Engineer: The target is the ATP synthase epsilon chain from the Microgenomates group: MQLKLDIITQEKHLLSDTVDQITAPAATGEVTILPNHIPLFTRLNDGIIRYRKGTTAIEYAVLGGFMDVAPGSHVTILADSAIRSADINLAKAEAAKAKAEAALQNKQSEVEFKLAEAALRKALLELKAARRHHGSNPLPSAA

The starting binder is a 70-residue minibinder: QFNFKDFIEAAIIFGENGEIAGRLARILKKVEKFMEEEEKDEDDEEEAEREKRLLKGFMKLFLKLAKKDQ

Backbone model:
Amino acid sequence: MQLKLDIITQEKHLLSDTVDQITAPAATGEVTILPNHIPLFTRLNDGIIRYRKGTTAIEYAVLGGFMDVAPGSHVTILADSAIRSADINLAKAEAAKAKAEAALQNKQSEVEFKLAEAALRKALLELKAARRHHGSNPLPSAA
Amino acid sequence: QFNFKDFIEAAIIFGENGEIAGRLARILKKVEKFMEEEEKDEDDEEEAEREKRLLKGFMKLFLKLAKKDQ
Repeated sequence: MQLKLDIITQEKHLLSDTVDQITAPAATGEVTILPNHIPLFTRLNDGIIRYRKGTTAIEYAVLGGFMDVAPGSHVTILADSAIRSADINLAKAEAAKAKAEAALQNKQSEVEFKLAEAALRKALLELKAARRHHGSNPLPSAA
Repeated sequence: QFNFKDFIEAAIIFGENGEIAGRLARILKKVEKFMEEEEKDEDDEEEAEREKRLLKGFMKLFLKLAKKDQ
């Protein structure tokens, strides 16, 4: 017996898959959803969603999310941003972090400042997810 | 002119036959209710503004998905 998982970001319907188990960082704490779970709607903390399909575990970094568990073992995640941890380019995430930090140091409009803050939050989450995926090895840093 | 509640109700009706768009519209109704209730319990203007931007973003996505279903 399995769950249907859909991940929808503001840009697209990112994922549709059939999975055995979903673990998500709900606002009240980490929750694990199994088939026939009772209905649940909750905000997610920014963090990592994991799902299992057989012996395979897959992780997504998710920012700005909500999770809806519906009857029929259907789980939908709405997110502002989501990326599979394995797909994160470490060099690009580090560059995005540096760019956002520089933009925050510049005196800019309120809109530009908020965009830079959002970009920094996204880059930091992606770096966290990439380090978790790579185990305990530290990310290369350039001075 | 448009408020989020009116848009979401119309989107549910228009998305009734669309798998992805309809599901998105129904979940957006739950999101809007959650944001309304959370705002009453927590007086946090920054979070309220972030939530409004998120809702607007998903409403734009609904329009894109509804067009693709055509």

Where does it sit?

Analyst: Its second and third helices lie across the target's strands, covering hydrophobic I8, F41, F66 and L78, with polar Q10, R43, D68 and D80 around them. All structures and outcomes here are computed predictions about that interface, not measurements.

Engineer: The first mutant combines I20->F, L54->Q and L61->V. Binder I20 touches target I8 and H13, L54 touches Q10, F66 and D80, and L61 touches Q10 and K12. How does it fare against the start?

Analyst: It fares better in the prediction, becoming the running best. Binder F20 keeps target H13, V61 adds E11, and Q54 hydrogen-bonds to D80 and the backbones of Q10 and G64. An amide probably suits that polar spot better than leucine, though no replacement is isolated.

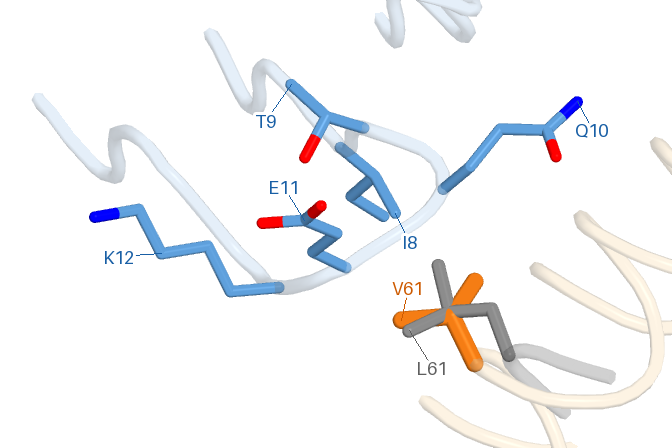
Binder L61->V near target Q10, E11 and K12, with the old side chain gray, the new one orange and target residues blue. Throughout, dashed lines are the polar contacts of just the one model drawn; some don't hold up in repeat predictions, and the text doesn't count them.

Engineer: Judge E36->P, at a second-helix position with no steady target contact. Does binding drop?

Analyst: Yes, predicted binding drops. Proline makes no contact either, while binder M35 loses target F66, and the salt bridges from binder E38 and E46 to target R43 and K114 disappear. Proline probably distorts the helix end.

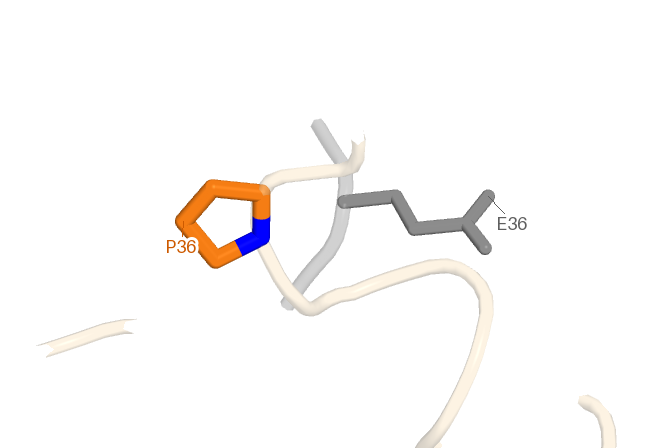
Binder E36->P, with no target residue close enough to draw.

Engineer: Take L24->M, K30->T and V31->K. Binder L24 touches target I8, K30 touches F41 and pairs with D68, and V31 touches F41 and F66. Better or worse than the running best?

Analyst: Far worse in the prediction, with no reliable placement of the binder. Putting a charge against two target phenylalanines and removing a salt bridge are plausible causes, but they cannot be separated.

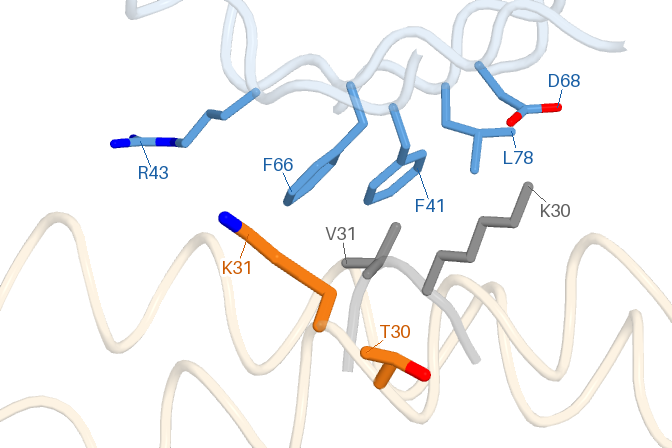
Binder V31->K and K30->T near target F41, F66 and D68.

Engineer: Next are L28->M, E46->V and F58->L. Binder L28 grazes target L78, E46 pairs with K114, and F58 covers Q10, F66, L78 and A79. Is my colleague right to expect poorer binding?

Analyst: No, predicted binding is comparable. Binder M28 has no steady contact, V46 rests against target K114, and L58 keeps only L78. Binder Q54 loses bonds to target Q10 and D80, but a new salt bridge from binder R50 to D80 may compensate.

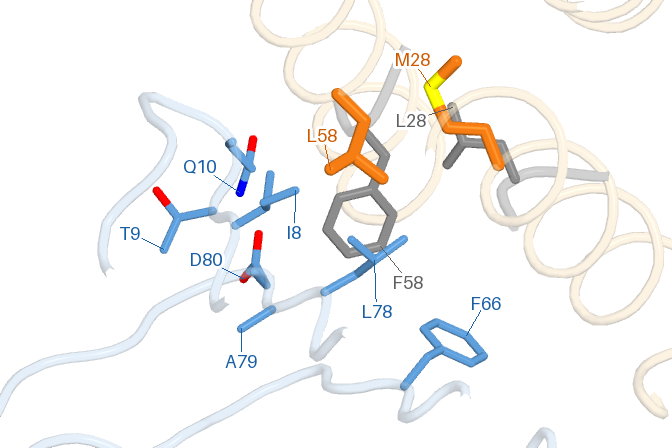
Binder F58->L and L28->M near target Q10, F66, L78 and A79.

Engineer: How do F34->L, R50->P and L65->K fare together? Binder F34 lies against target F41, R43 and F66, R50 sits near the like-charged R43, and L65 touches I8 and H13.

Analyst: They are predicted to fare far worse, and the binder shifts. Its L34 loses target R43, while P50 and K65 make no steady contact. Proline inside the third helix and lost hydrophobic packing could both contribute.

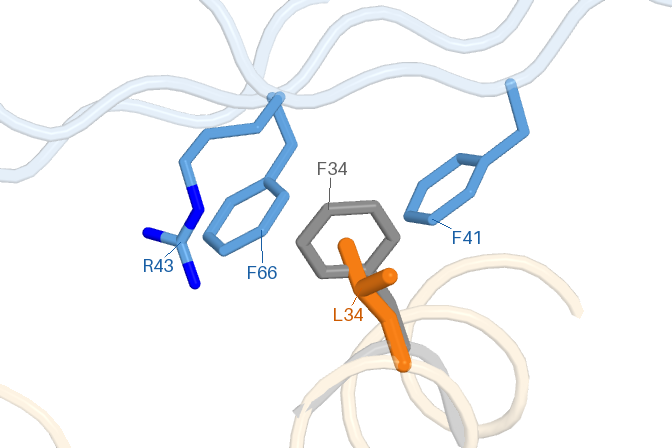
Binder F34->L near target F41, R43 and F66.

Engineer: Judge R23->H. The binder's arginine only brushes target D6 and H74. Does binding drop?

Analyst: No, it holds steady in the model. Histidine meets target H74 and hydrogen-bonds to T76, apparently adding little at this edge.

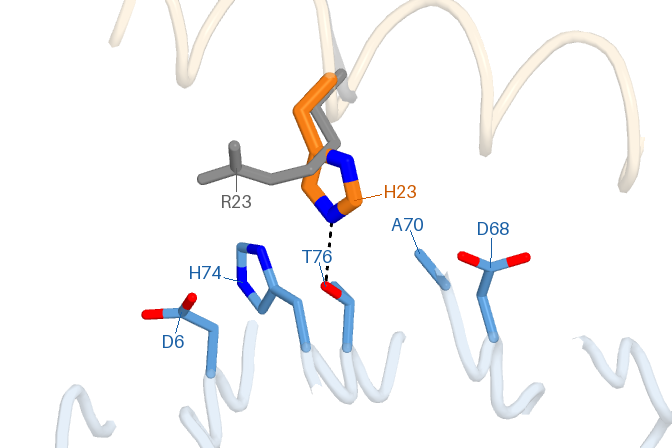
Binder R23->H near target D6, H74 and T76.

Engineer: G18->N changes a binder loop residue with no steady target contact. Better or worse?

Analyst: Better, as predicted, so it joins the running best. Asparagine makes no steady contact either, and binder V61 loses target E11. The contacts do not explain the gain.

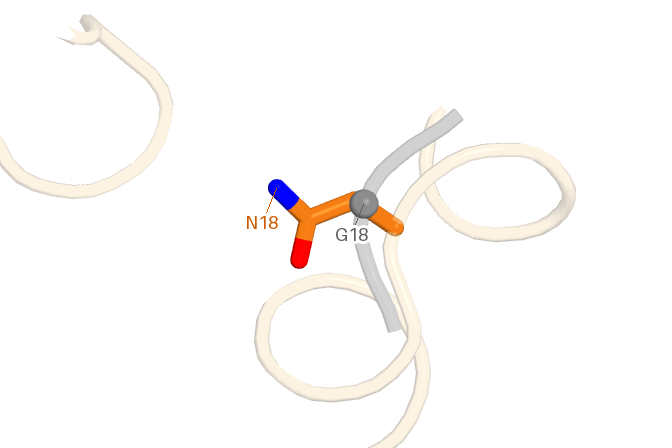
Binder G18->N, with no target residue close enough to draw.

Engineer: Consider F20->I with E46->R. Binder F20 touches target I8 and H13, while E46 pairs with K114 and lies near E110. Is binding poorer, as my colleague suspects?

Analyst: No, computed binding is comparable. Binder I20 touches target D6, I8 and H13, while R46 faces the like-charged K114. Either hydrophobic residue seems acceptable at 20, and the salt bridge looks dispensable.

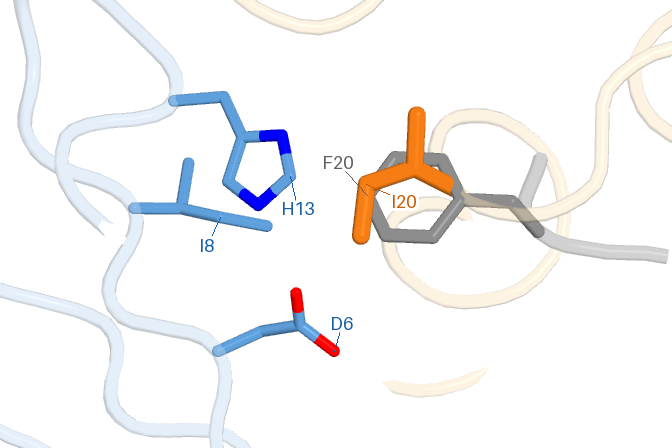
Binder F20->I near target D6, I8 and H13.

Engineer: How does the mutant with K30->F, E38->D and R53->Q fare? Binder K30 touches target F41 and pairs with D68, E38 pairs with R43, and R53 skims Q10.

Analyst: It fares worse in the prediction. Binder F30 keeps target F41 but cannot pair with D68, and D38 and Q53 make no steady contact. Aspartate may be too short to reach target R43, and the lost salt bridges are the likeliest cost.

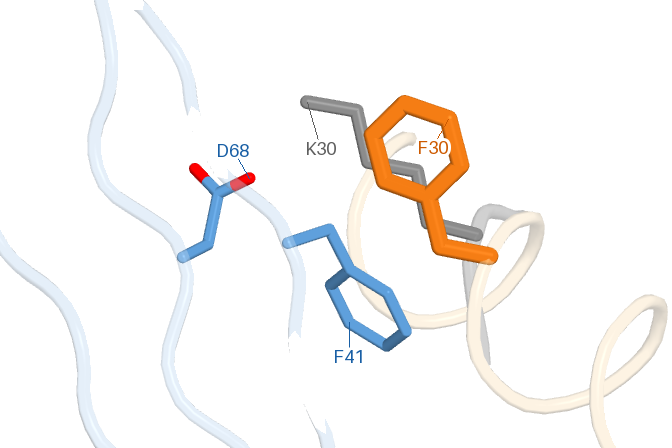
Binder K30->F near target F41 and D68.

Engineer: Judge I27->S with V31->I. Binder I27 touches target D68, T76 and L78, and V31 touches F41 and F66. Does binding drop?

Analyst: No, predicted binding climbs, making this the running best. Binder S27 hydrogen-bonds to target D68, and I31 extends to L78. The pair plausibly gives the carboxylate a polar partner while keeping the hydrophobic patch covered.

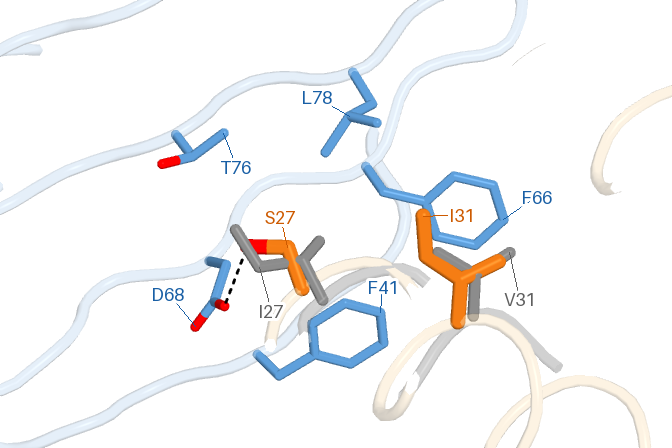
Binder I27->S and V31->I near target F41, F66, D68 and L78.

Engineer: Now I31->M and G57->Q. Binder I31 covers target F41, F66 and L78, and G57 hardly reaches Q10. Better or worse?

Analyst: Worse, by the prediction. Binder M31 keeps those partners and Q57 meets target Q10, but binder Q54 loses its bond to that residue's backbone. Glutamine may crowd the spot, or flexible methionine may fit less snugly.

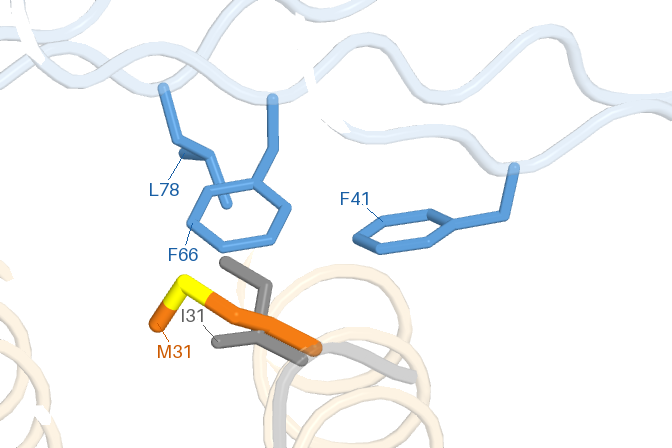
Binder I31->M near target F41, F66 and L78.

Engineer: D41->A changes a binder loop residue without steady target contact. Is my colleague right that it binds more poorly?

Analyst: No, modelled binding is comparable. Alanine also stays clear of the target, so this side chain probably matters little.

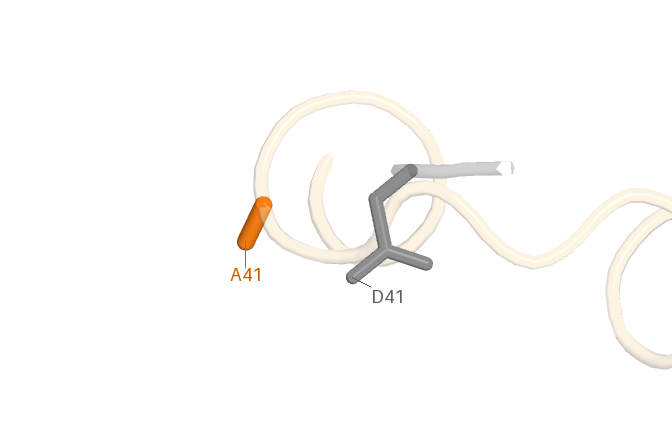
Binder D41->A, with the old binder laid onto the new pose and no target residue close enough to draw.

Engineer: How do R23->H, S27->I and K56->D fare? Binder R23 touches target H74, S27 hydrogen-bonds to D68, and K56 has no steady contact.

Analyst: They are predicted to fare worse. Binder H23 bonds to target T76, D56 stays out of contact, and I27 touches D68, T76 and L78 without the hydrogen bond. Since R23->H alone is neutral, I suspect the lost serine, though D56 may contribute.

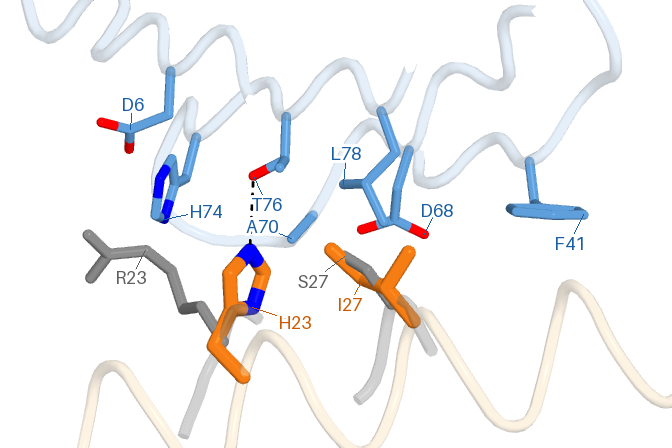
Binder S27->I and R23->H near target D68, H74, T76 and L78.

Engineer: Judge M35->W with Q54->N. Binder M35 touches target F66, and Q54 bonds to D80 and the backbones of Q10 and G64. Does binding drop?

Analyst: Yes, predicted binding drops sharply. Binder W35 still touches target F66, and N54 bonds to Q10 and D80, but the backbone bonds are gone. The shorter amide may lack reach, or tryptophan may be too bulky.

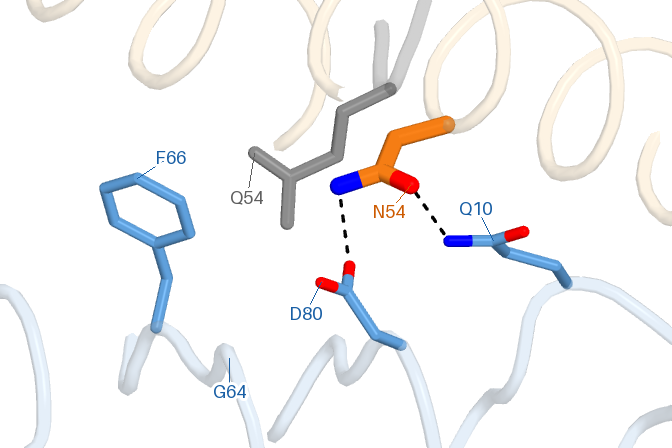
Binder Q54->N near target Q10, G64 and D80.

Engineer: Take S27->I, E51->Y and F62->H. Binder S27 bonds to target D68, while E51 and F62 have no steady target contact. Better or worse?

Analyst: Far worse in the model. Binder I27 again forfeits the hydrogen bond, and H62 makes no steady contact. Binder Y51 meets target R43 and F66, possibly displacing binder M35, which loses F66. Histidine might also disturb the binder's own packing, so the cause stays uncertain.

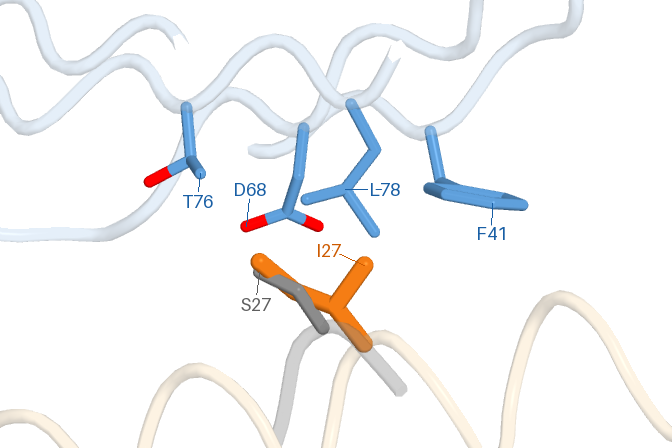
Binder S27->I near target D68, T76 and L78.

Engineer: Consider R23->H with K60->R. Binder R23 touches target H74, and K60 has no steady contact. Is binding poorer, as my colleague thinks?

Analyst: No, predicted binding is comparable. Binder H23 keeps target H74, and R60 preserves the charge without making contact, so both positions seem tolerant.

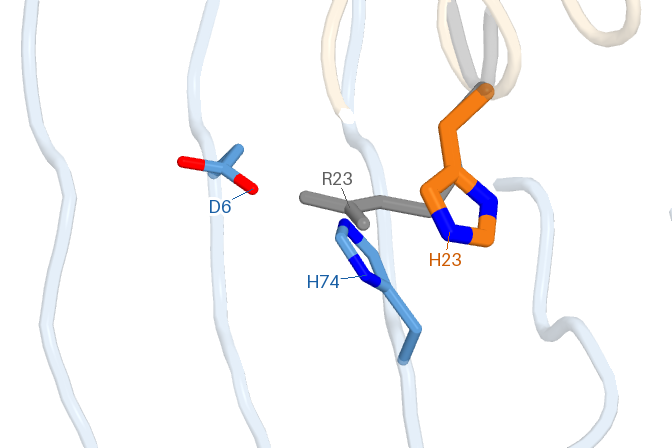
Binder R23->H near target D6 and H74.

Engineer: Which design is best overall?

Analyst: The one carrying I20->F, L54->Q, L61->V, G18->N, I27->S and V31->I, predicted to bind far better than the start, with a confidently modelled interface: QFNFKDFIEAAIIFGENNEFAGRLARSLKKIEKFMEEEEKDEDDEEEAEREKRQLKGFMKVFLKLAKKDQ

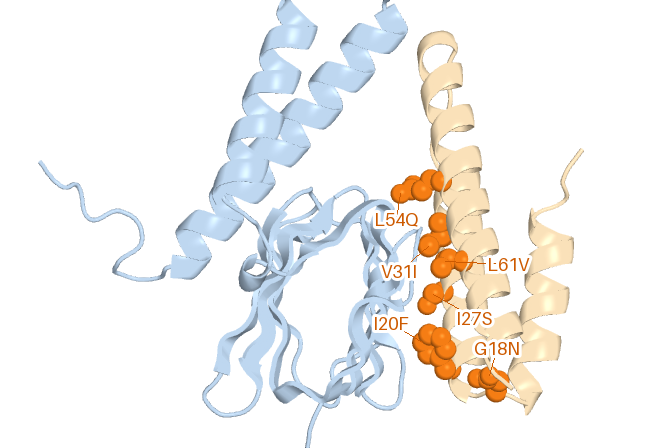
The whole final complex, with the target pale blue, the binder pale orange and side chains that differ from the start as orange spheres.

Engineer: What does this target want from a binder?

Analyst: The predictions favor hydrophobic side chains over its strands: binder I31, F34, M35 and F58 on the patch around target F41, F66 and L78, and binder F20, L24, V61 and L65 around target I8. Around these, they favor polar partners with the right reach: binder S27 and K30 for target D68, E38 for R43, and Q54 for D80 and the backbones of Q10 and G64. Asparagine at binder 18 also helps, for unclear reasons.

Most of that evidence comes from combined replacements, so individual credit is tentative. With that caution, the predictions argue against proline in the binder's helices, lysine at its hydrophobic positions 31 and 65, shortening E38 or Q54, and hydrophobic residues in place of its partners for target D68.